# Editing a minibinder against an archaeal PadR domain

The target is an archaeal transcription regulator PadR N-terminal domain-containing protein.

Target sequence: MRGMLGFLILFLLSKKSMHGQELADEIAKRKGEKPSPGTIYPALKSLRELGFISSEEKEGKTIVYTLTERGKSALRISKRRFIRTFLGVFP

Starting binder: SASKALKALAALKSKKARKRFLKNLKFFAKFVKKVRARVRKENPGLSRKEVEEKVEEALEKEMTDDEWDAFYQVMEIMMAQ

Co-folded model of the target and the binder:
């Protein structure tokens, strides 16, 4: 579905808060290549505008992203949707 | 449904990618089958809908992070079709 990158970002942030570089590295491990800034930052902006993640500037002007309560709920809904789709394949 | 899995398999170019996809798909199909059988045995008389709801809950609870990673990748490939 649309937002597969969005799901992956929410999933990764459910493990711990991360800055953008950490997120990009974790995405690269799973997809085989690092997302460009033109791909990852619009996705982060969209998720933040939806209220699914928050951002906080830390020492040295590093931005750290954190999953919000709304984001946890969105992730749970997405996980259930993936499971239901799979169950429909193997009834 | 099986058609979706076959289309996903055909779209993969690498023999290694096909083997990994099939291995993971078989693992999760078996996992679902075992969980569903367990739920039915432990809850005789439940409707099909109630059994599936309990299966969903069990899969959410019992999958490890590594299994979620693998499951996500299977679903990404299948959903691209």
């Amino acid at each position: 579905m649309r937002g597969m990158l969005g799901f992956l970002i929410l999933f990764l942030l459910s493990k711990k808060s991360m800055h953008g570089q950490e997120l990009a590295d974790e995405i690269a491990k799973r997809k085989g290549e690092k997302p460009s800034p033109g791909t990852i930052y619009p996705a982060l902006k969209s998720l933040r505008e939806l209220g699914f993640i928050s951002s906080e500037e830390k020492e040295g002007k590093t931005i750290v992203y954190t999953l919000t309560e709304r984001g946890k709920s969105a992730l749970r809904i997405s996980k259930r949707r993936f499971i239901r789709t799979f169950l429909g394949v193997f009834p | 449904s099986a058609s979706k899995a076959l289309k996903a398999l055909a779209a993969l170019k690498s023999k290694k990618a096909r083997k990994r996809f099939l291995k993971n798909l078989k693992f999760f199909a078996k996992f679902v089958k075992k969980v569903r059988a367990r739920v039915r045995k432990e809850n005789p008389g439940l409707s099909r809908k109630e059994v599936e709801e309990k299966v969903e809950e069990a899969l959410e609870k019992e999958m490890t992070d590594d299994e979620w990673d693998a499951f996500y990748q299977v679903m990404e490939i299948m959903m691209a079709q």

All structures and binding effects here come from computation, not measurement.

## Around the target's F86 and F11

The first candidate is L25M, in binder helix 2, where leucine rests against the target's F86 and F90. With this edit, the binder is predicted to grip about as well as its parent, the starting sequence. Methionine meets the same rings, so either hydrophobic side chain seems to serve.

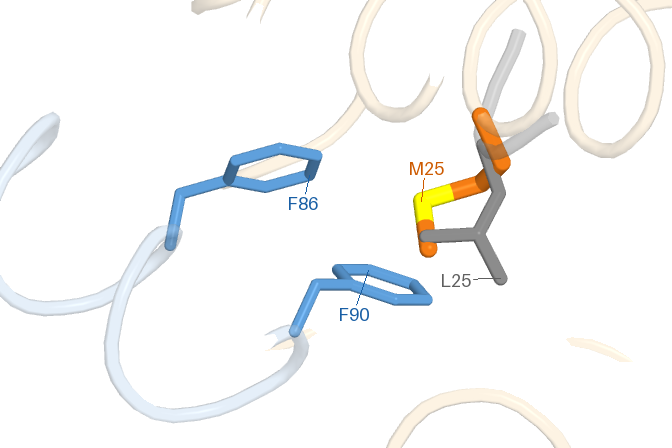
L25M beside target F86 and F90, with the old side chain gray, the new one orange and target residues blue. Each close-up shows one of several predicted models, with close polar atoms joined by dashes; the text goes by what most predictions agree on, which may be fewer bonds.

Next come V32M, in helix 2 against target F86 and L87, and M79L, in helix 4 grazing target T85. Relative to the parent sequence, the modelled interaction is neither stronger nor weaker. M32 adds target I83 and L79 reaches target F82, but binder M63 leaves I83, perhaps offsetting the gains.

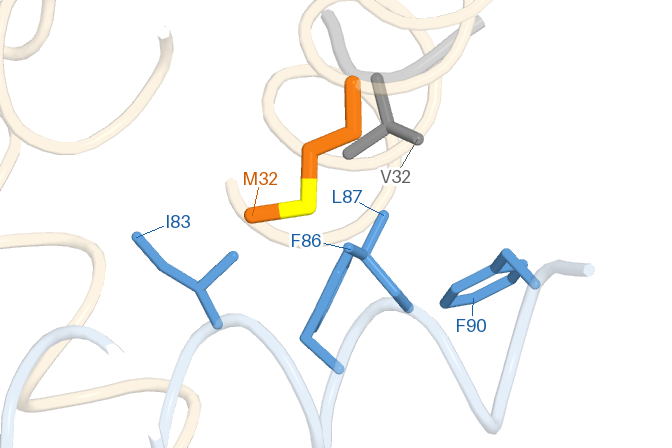
V32M with target I83, F86, L87 and F90.

D65E lengthens a helix 4 acid that only brushes target F11 and K15. If it were made, predicted binding would be essentially untouched. Glutamate remains just as peripheral.

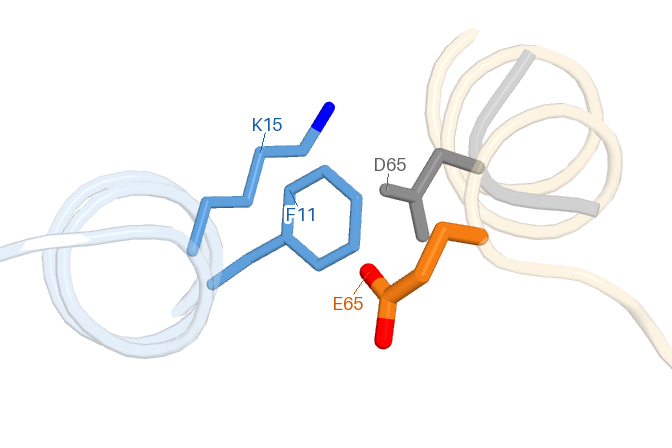
D65E with target F11 and K15.

M79I replaces the methionine grazing target T85. The computed binding is neither tighter nor looser. Isoleucine settles against target F82, a contact that apparently adds little.

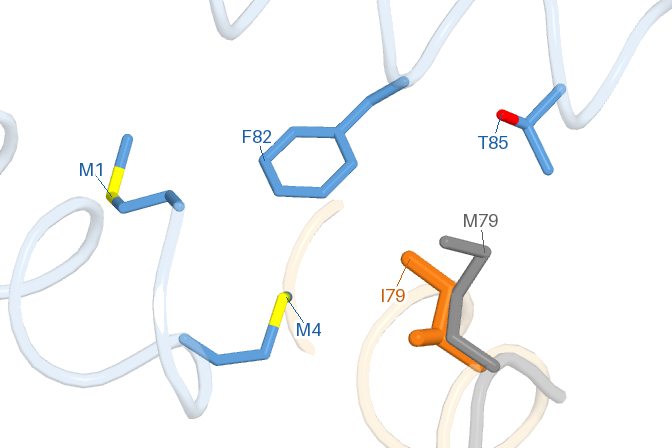
M79I with target M1, M4, F82 and T85.

## Helix 4 and its neighbours

D69E alters an acid that touches target F11 and pairs with K15 and R30, while F71Q replaces a ring lying against target F82, I83 and F86. With both, the predicted grip is worse. E69 keeps its partners, but Q71 retains only F82. A polar amide in this hydrophobic patch is the likelier cause.

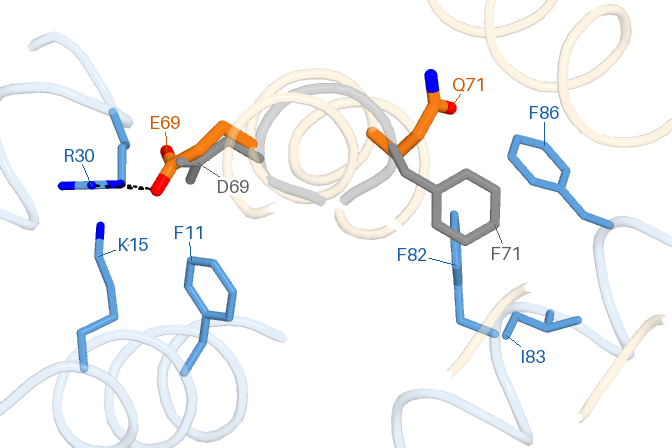
D69E and F71Q with target F11, K15, R30, F82, I83 and F86.

F71K replaces the same ring, alongside Y72T, whose tyrosine contacts target M4, F7 and L8 and hydrogen-bonds to M4's backbone. The modelled interaction is far weaker than the parent's. K71 keeps the ring's neighbours but puts a charge among them, T72 reaches only F7, and binder V32 loses F86. Both edits plausibly spoil hydrophobic burial.

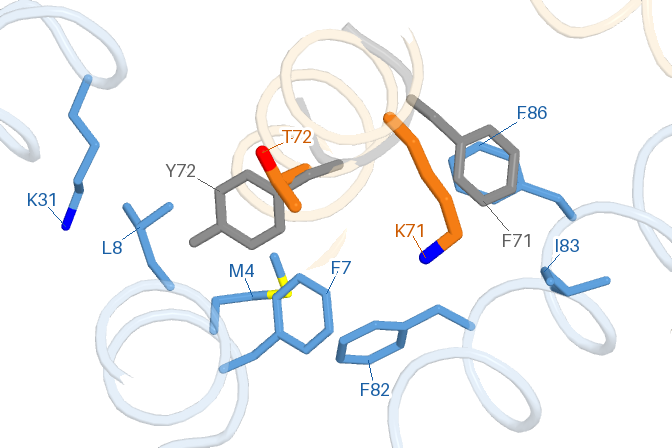
F71K and Y72T with target M4, F7, L8, F82, I83 and F86.

R36K, at a helix 2 arginine skimming target L87, F90 and P91, is paired with M79I, near target T85. Binding is expected to stay about the same. K36 hydrogen-bonds to the target's F90 backbone and I79 again meets F82. Water may compete for such a bond at the rim.

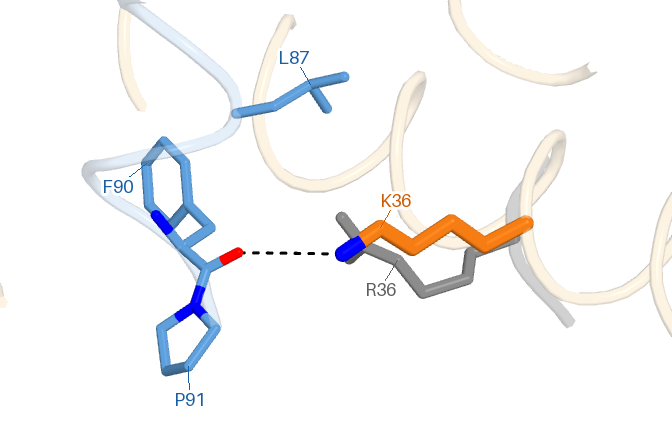
R36K with target L87, F90 and P91.

The next candidate combines M63F, in a loop touching target I83; W68E, against target F11, K79 and I83; and E76W, which touches target M4 and pairs with K31. It is predicted to be a looser binder. F63 has no lasting contact, E68 pairs with K79 but loses I83, and W76 lies against M4, L5 and K31 without the salt bridge. Binder E56 also leaves I83, so uncovering that residue may contribute.

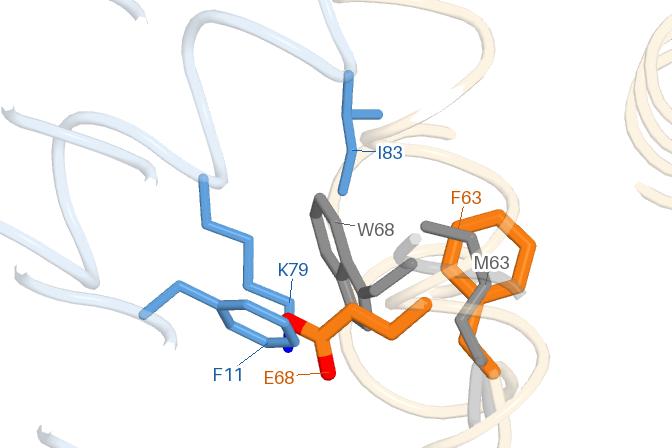
M63F and W68E with target F11, K79 and I83.

V32I enlarges the valine against target F86 and L87, and E76K reverses the charge facing target K31. The modelled grip is about the same. I32 keeps its neighbours, while K76 and binder Q73 hydrogen-bond to the target's R30 backbone. These bonds may compensate as both E76's salt bridge and binder E60's bridge to target R80 disappear.

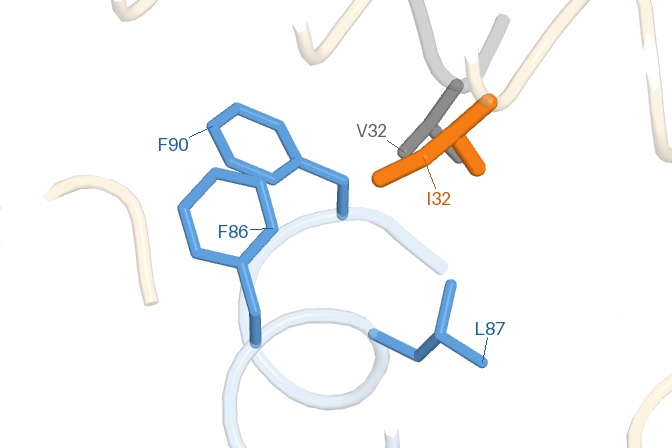
V32I with target F86, L87 and F90.

## Around the target's R80 and F7

E60F replaces a helix 3 glutamate that lies against target R80 and pairs with it. The predicted interaction is stronger, and this becomes the parent sequence. The ring contacts target R76, K79 and R80, while binder E57 takes over the salt bridge. Arginine and lysine have long hydrocarbon stems, and covering them while preserving charge pairing probably explains the gain.

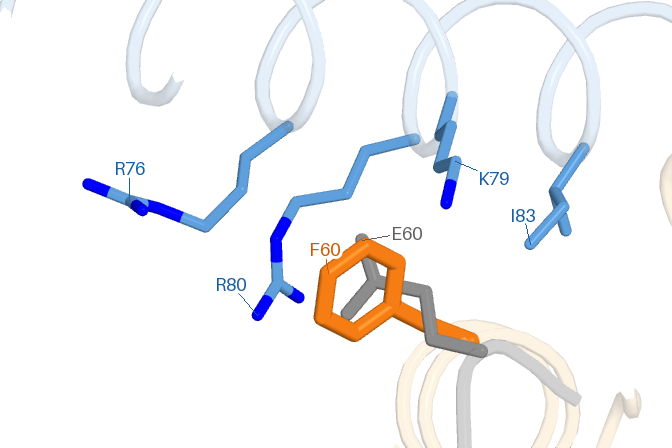
E60F with target R76, K79, R80 and I83.

W68M and Y72I replace helix 4 aromatics, the first touching target F11, K79 and I83, the second M4, F7 and L8. Binding would probably be improved, and both edits carry forward. M68 trades I83 for F7, and I72 adds F11 while giving up the hydrogen bond. Binder helix 1 now meets target V89 and F90, although helix 2 loses some contacts. Slimmer hydrophobic side chains may let the binder seat differently, but neither edit can be credited alone.

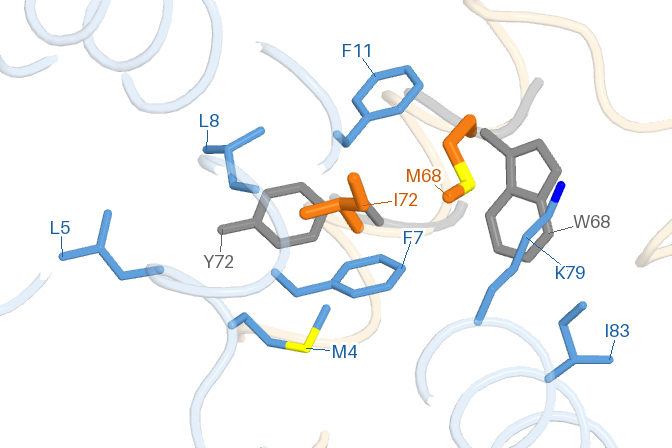
W68M and Y72I with target M4, F7, L8, F11, K79 and I83.

## The target's C-terminal end

S1G and R36E alter binder residues at the fringe of target F90 and P91, with S1 also near V89. The candidate is predicted to be neither tighter nor looser. G1 makes a backbone hydrogen bond with V89 and E36 has no stable contact, suggesting that neither original side chain contributes much here.

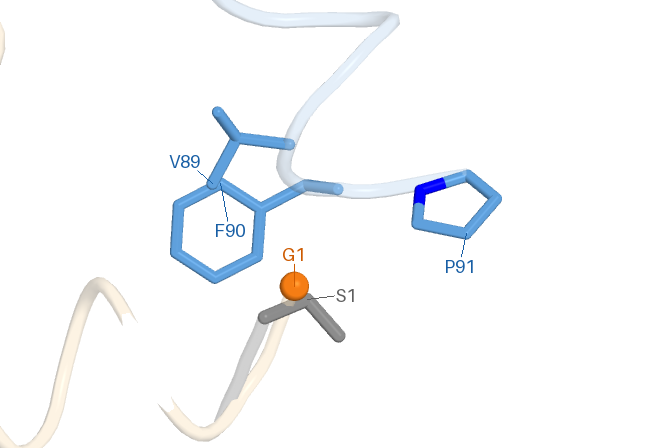
S1G with target V89, F90 and P91.

A5V enlarges a helix 1 alanine touching target F90, A29L a helix 2 alanine now without steady contact, and E52R changes a helix 3 acid grazing target L87. With these, the modelled grip is better, giving a new parent sequence. V5 stays on F90, L29 spans F86 and F90, R52 lies against L87, and binder R36 hydrogen-bonds to P91's backbone. Together they probably enclose this hydrophobic end more fully.

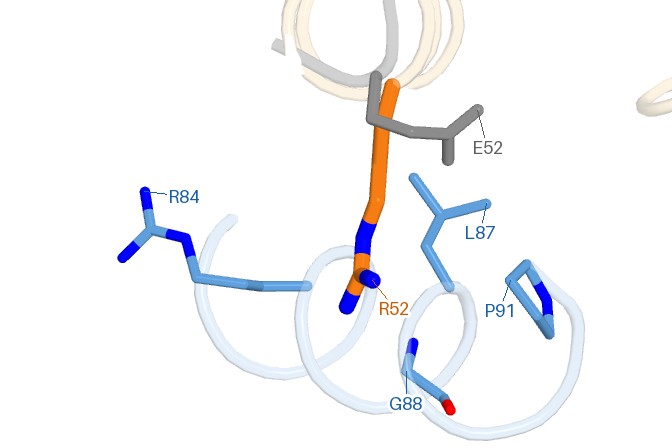
E52R with target R84, L87, G88 and P91.

## Helix 3 and the target's K31

R52Q changes the arginine on target L87, F60N the ring on target R76, K79, R80 and I83, and E76T the acid beside target M4 and K31. The computed interaction is weaker than the parent's. Q52 keeps L87 and N60 hydrogen-bonds to R76's backbone, but T76 only rests against K31, and binder E57 loses its bridge to R80. Losing the ring and these charge pairs could each matter.

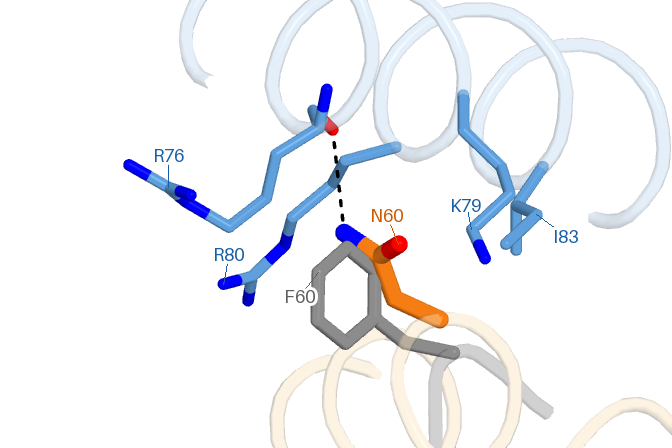
F60N with target R76, K79, R80 and I83.

E56Q neutralizes an acid that pairs with target R80 and R84 and touches I83, while M63Y replaces another I83 contact. Predicted binding would be severely compromised. Q56 touches R84 and L87 without salt bridges, and Y63 hydrogen-bonds to target K79. Both leave I83. Although binder M68 moves onto it, the new contacts seem a poor exchange for the arginine pairing.

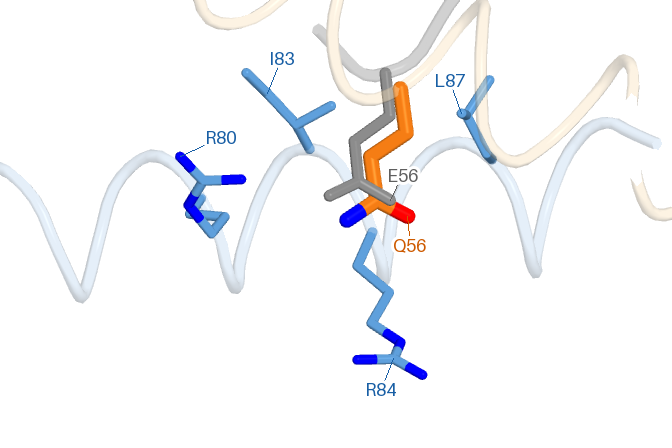
E56Q with target R80, I83, R84 and L87.

V32T changes a valine now only skimming target F86 and L87, and E76F replaces the acid beside target M4 and K31. The result is predicted to be a looser binder. T32 stays marginal, and F76 touches both residues but cannot form the salt bridge. Binder E56 also loses its bridge to R80, so the cost may be spread across the interface.

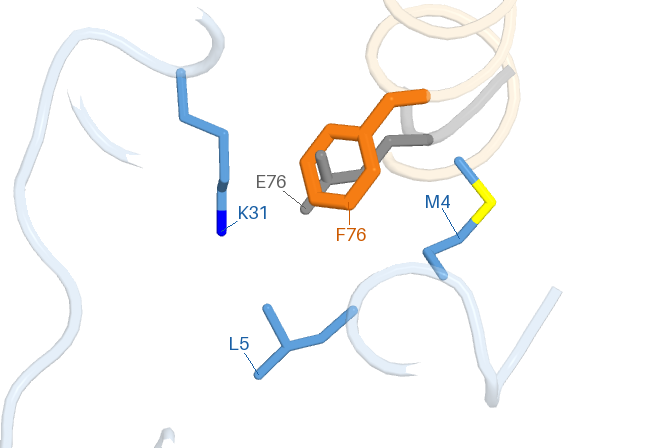
E76F with target M4, L5 and K31.

R20G removes a helix 2 side chain hydrogen-bonded to target K31's backbone, L25D changes the leucine on target F90, and E76R reverses the charge facing K31. The modelled grip is far worse. G20 loses contact, D25 scarcely reaches F90, and R76 lies against K31. Glycine may destabilize the helix, and aspartate suits an aromatic surface poorly. Since the earlier E76K candidate held level, charge reversal alone is a doubtful explanation.

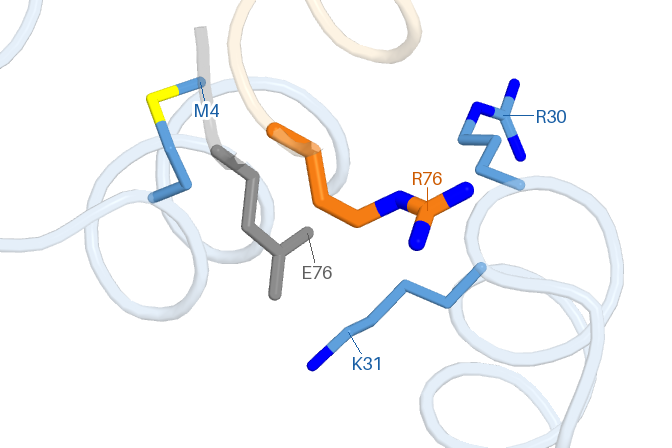
E76R with target M4, R30 and K31.

## The binder's N-terminus and position 72

S1P replaces the serine whose backbone now hydrogen-bonds to target V89. The predicted interaction is neither stronger nor weaker. Proline gives up that bond and rests against target F90, apparently an even trade.

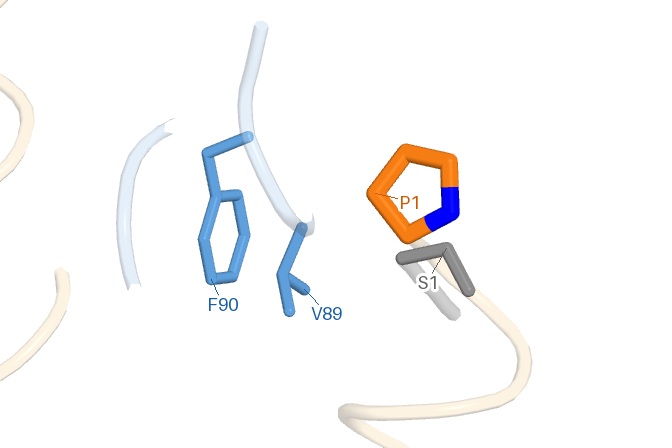
S1P with target V89 and F90.

S1M and K4R change binder residues touching target V89, and I72L alters the isoleucine against target M4, F7, L8 and F11. Binding would probably be compromised. M1 lies against V89 and F90 and R4 keeps V89, but L72 loses L8 and F11. Leucine's different branching may fit less well, though the edit is not isolated.

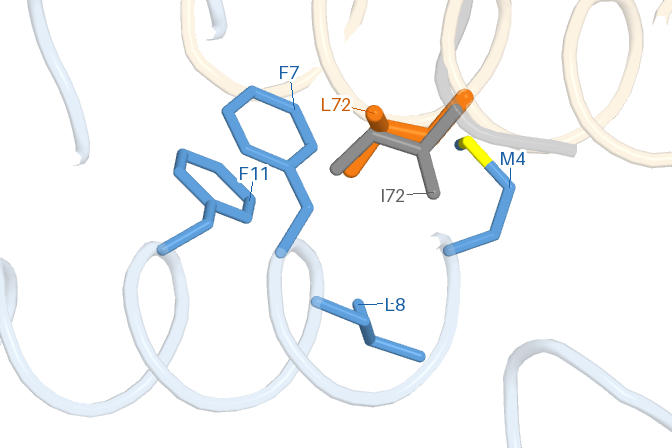
I72L with target M4, F7, L8 and F11.

## What this target wants

The best design carries A5V, A29L, E52R, E60F, W68M and Y72I. It is predicted to bind far better than the starting binder, with a confidently modelled interface.

Final binder: SASKVLKALAALKSKKARKRFLKNLKFFLKFVKKVRARVRKENPGLSRKEVREKVEEALFKEMTDDEMDAFIQVMEIMMAQ

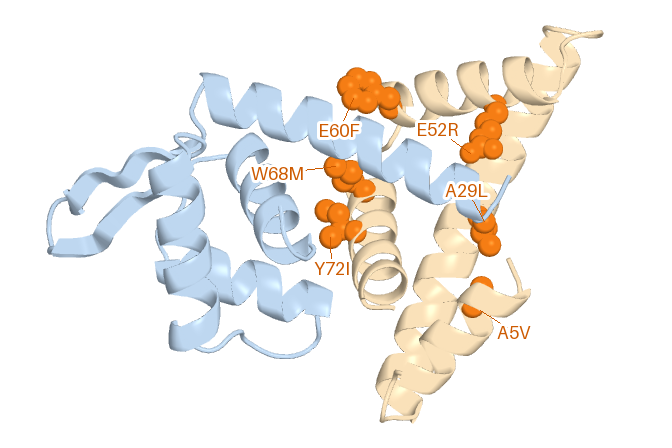
The final complex, with the target pale blue, the binder pale orange and side chains that differ from the start as orange spheres.

The predictions favor broad hydrophobic coverage. On the binder, M68 and I72 cover the target's F7 and F11 region, F71 and M75 meet F82 and F86, and L59 and M63 cover I83. Nonpolar residues at binder positions 5, 25 and 29 surround target F90, with R52 alongside L87.

At the target's basic residues, the predictions favor an aromatic at binder position 60, with E56 and E57 pairing with R80 and E56 also with R84. Binder E76 suits target K31, though its salt bridge is not always needed. Binder positions 1, 36, 65 and 79 appear tolerant of the substitutions tried.

The predictions argue against polar or charged residues at binder positions 25 and 71, a small polar residue at 72, and giving up the acid at 56 or the contacts with target I83. These cautions come from combined edits, so each position's share remains uncertain.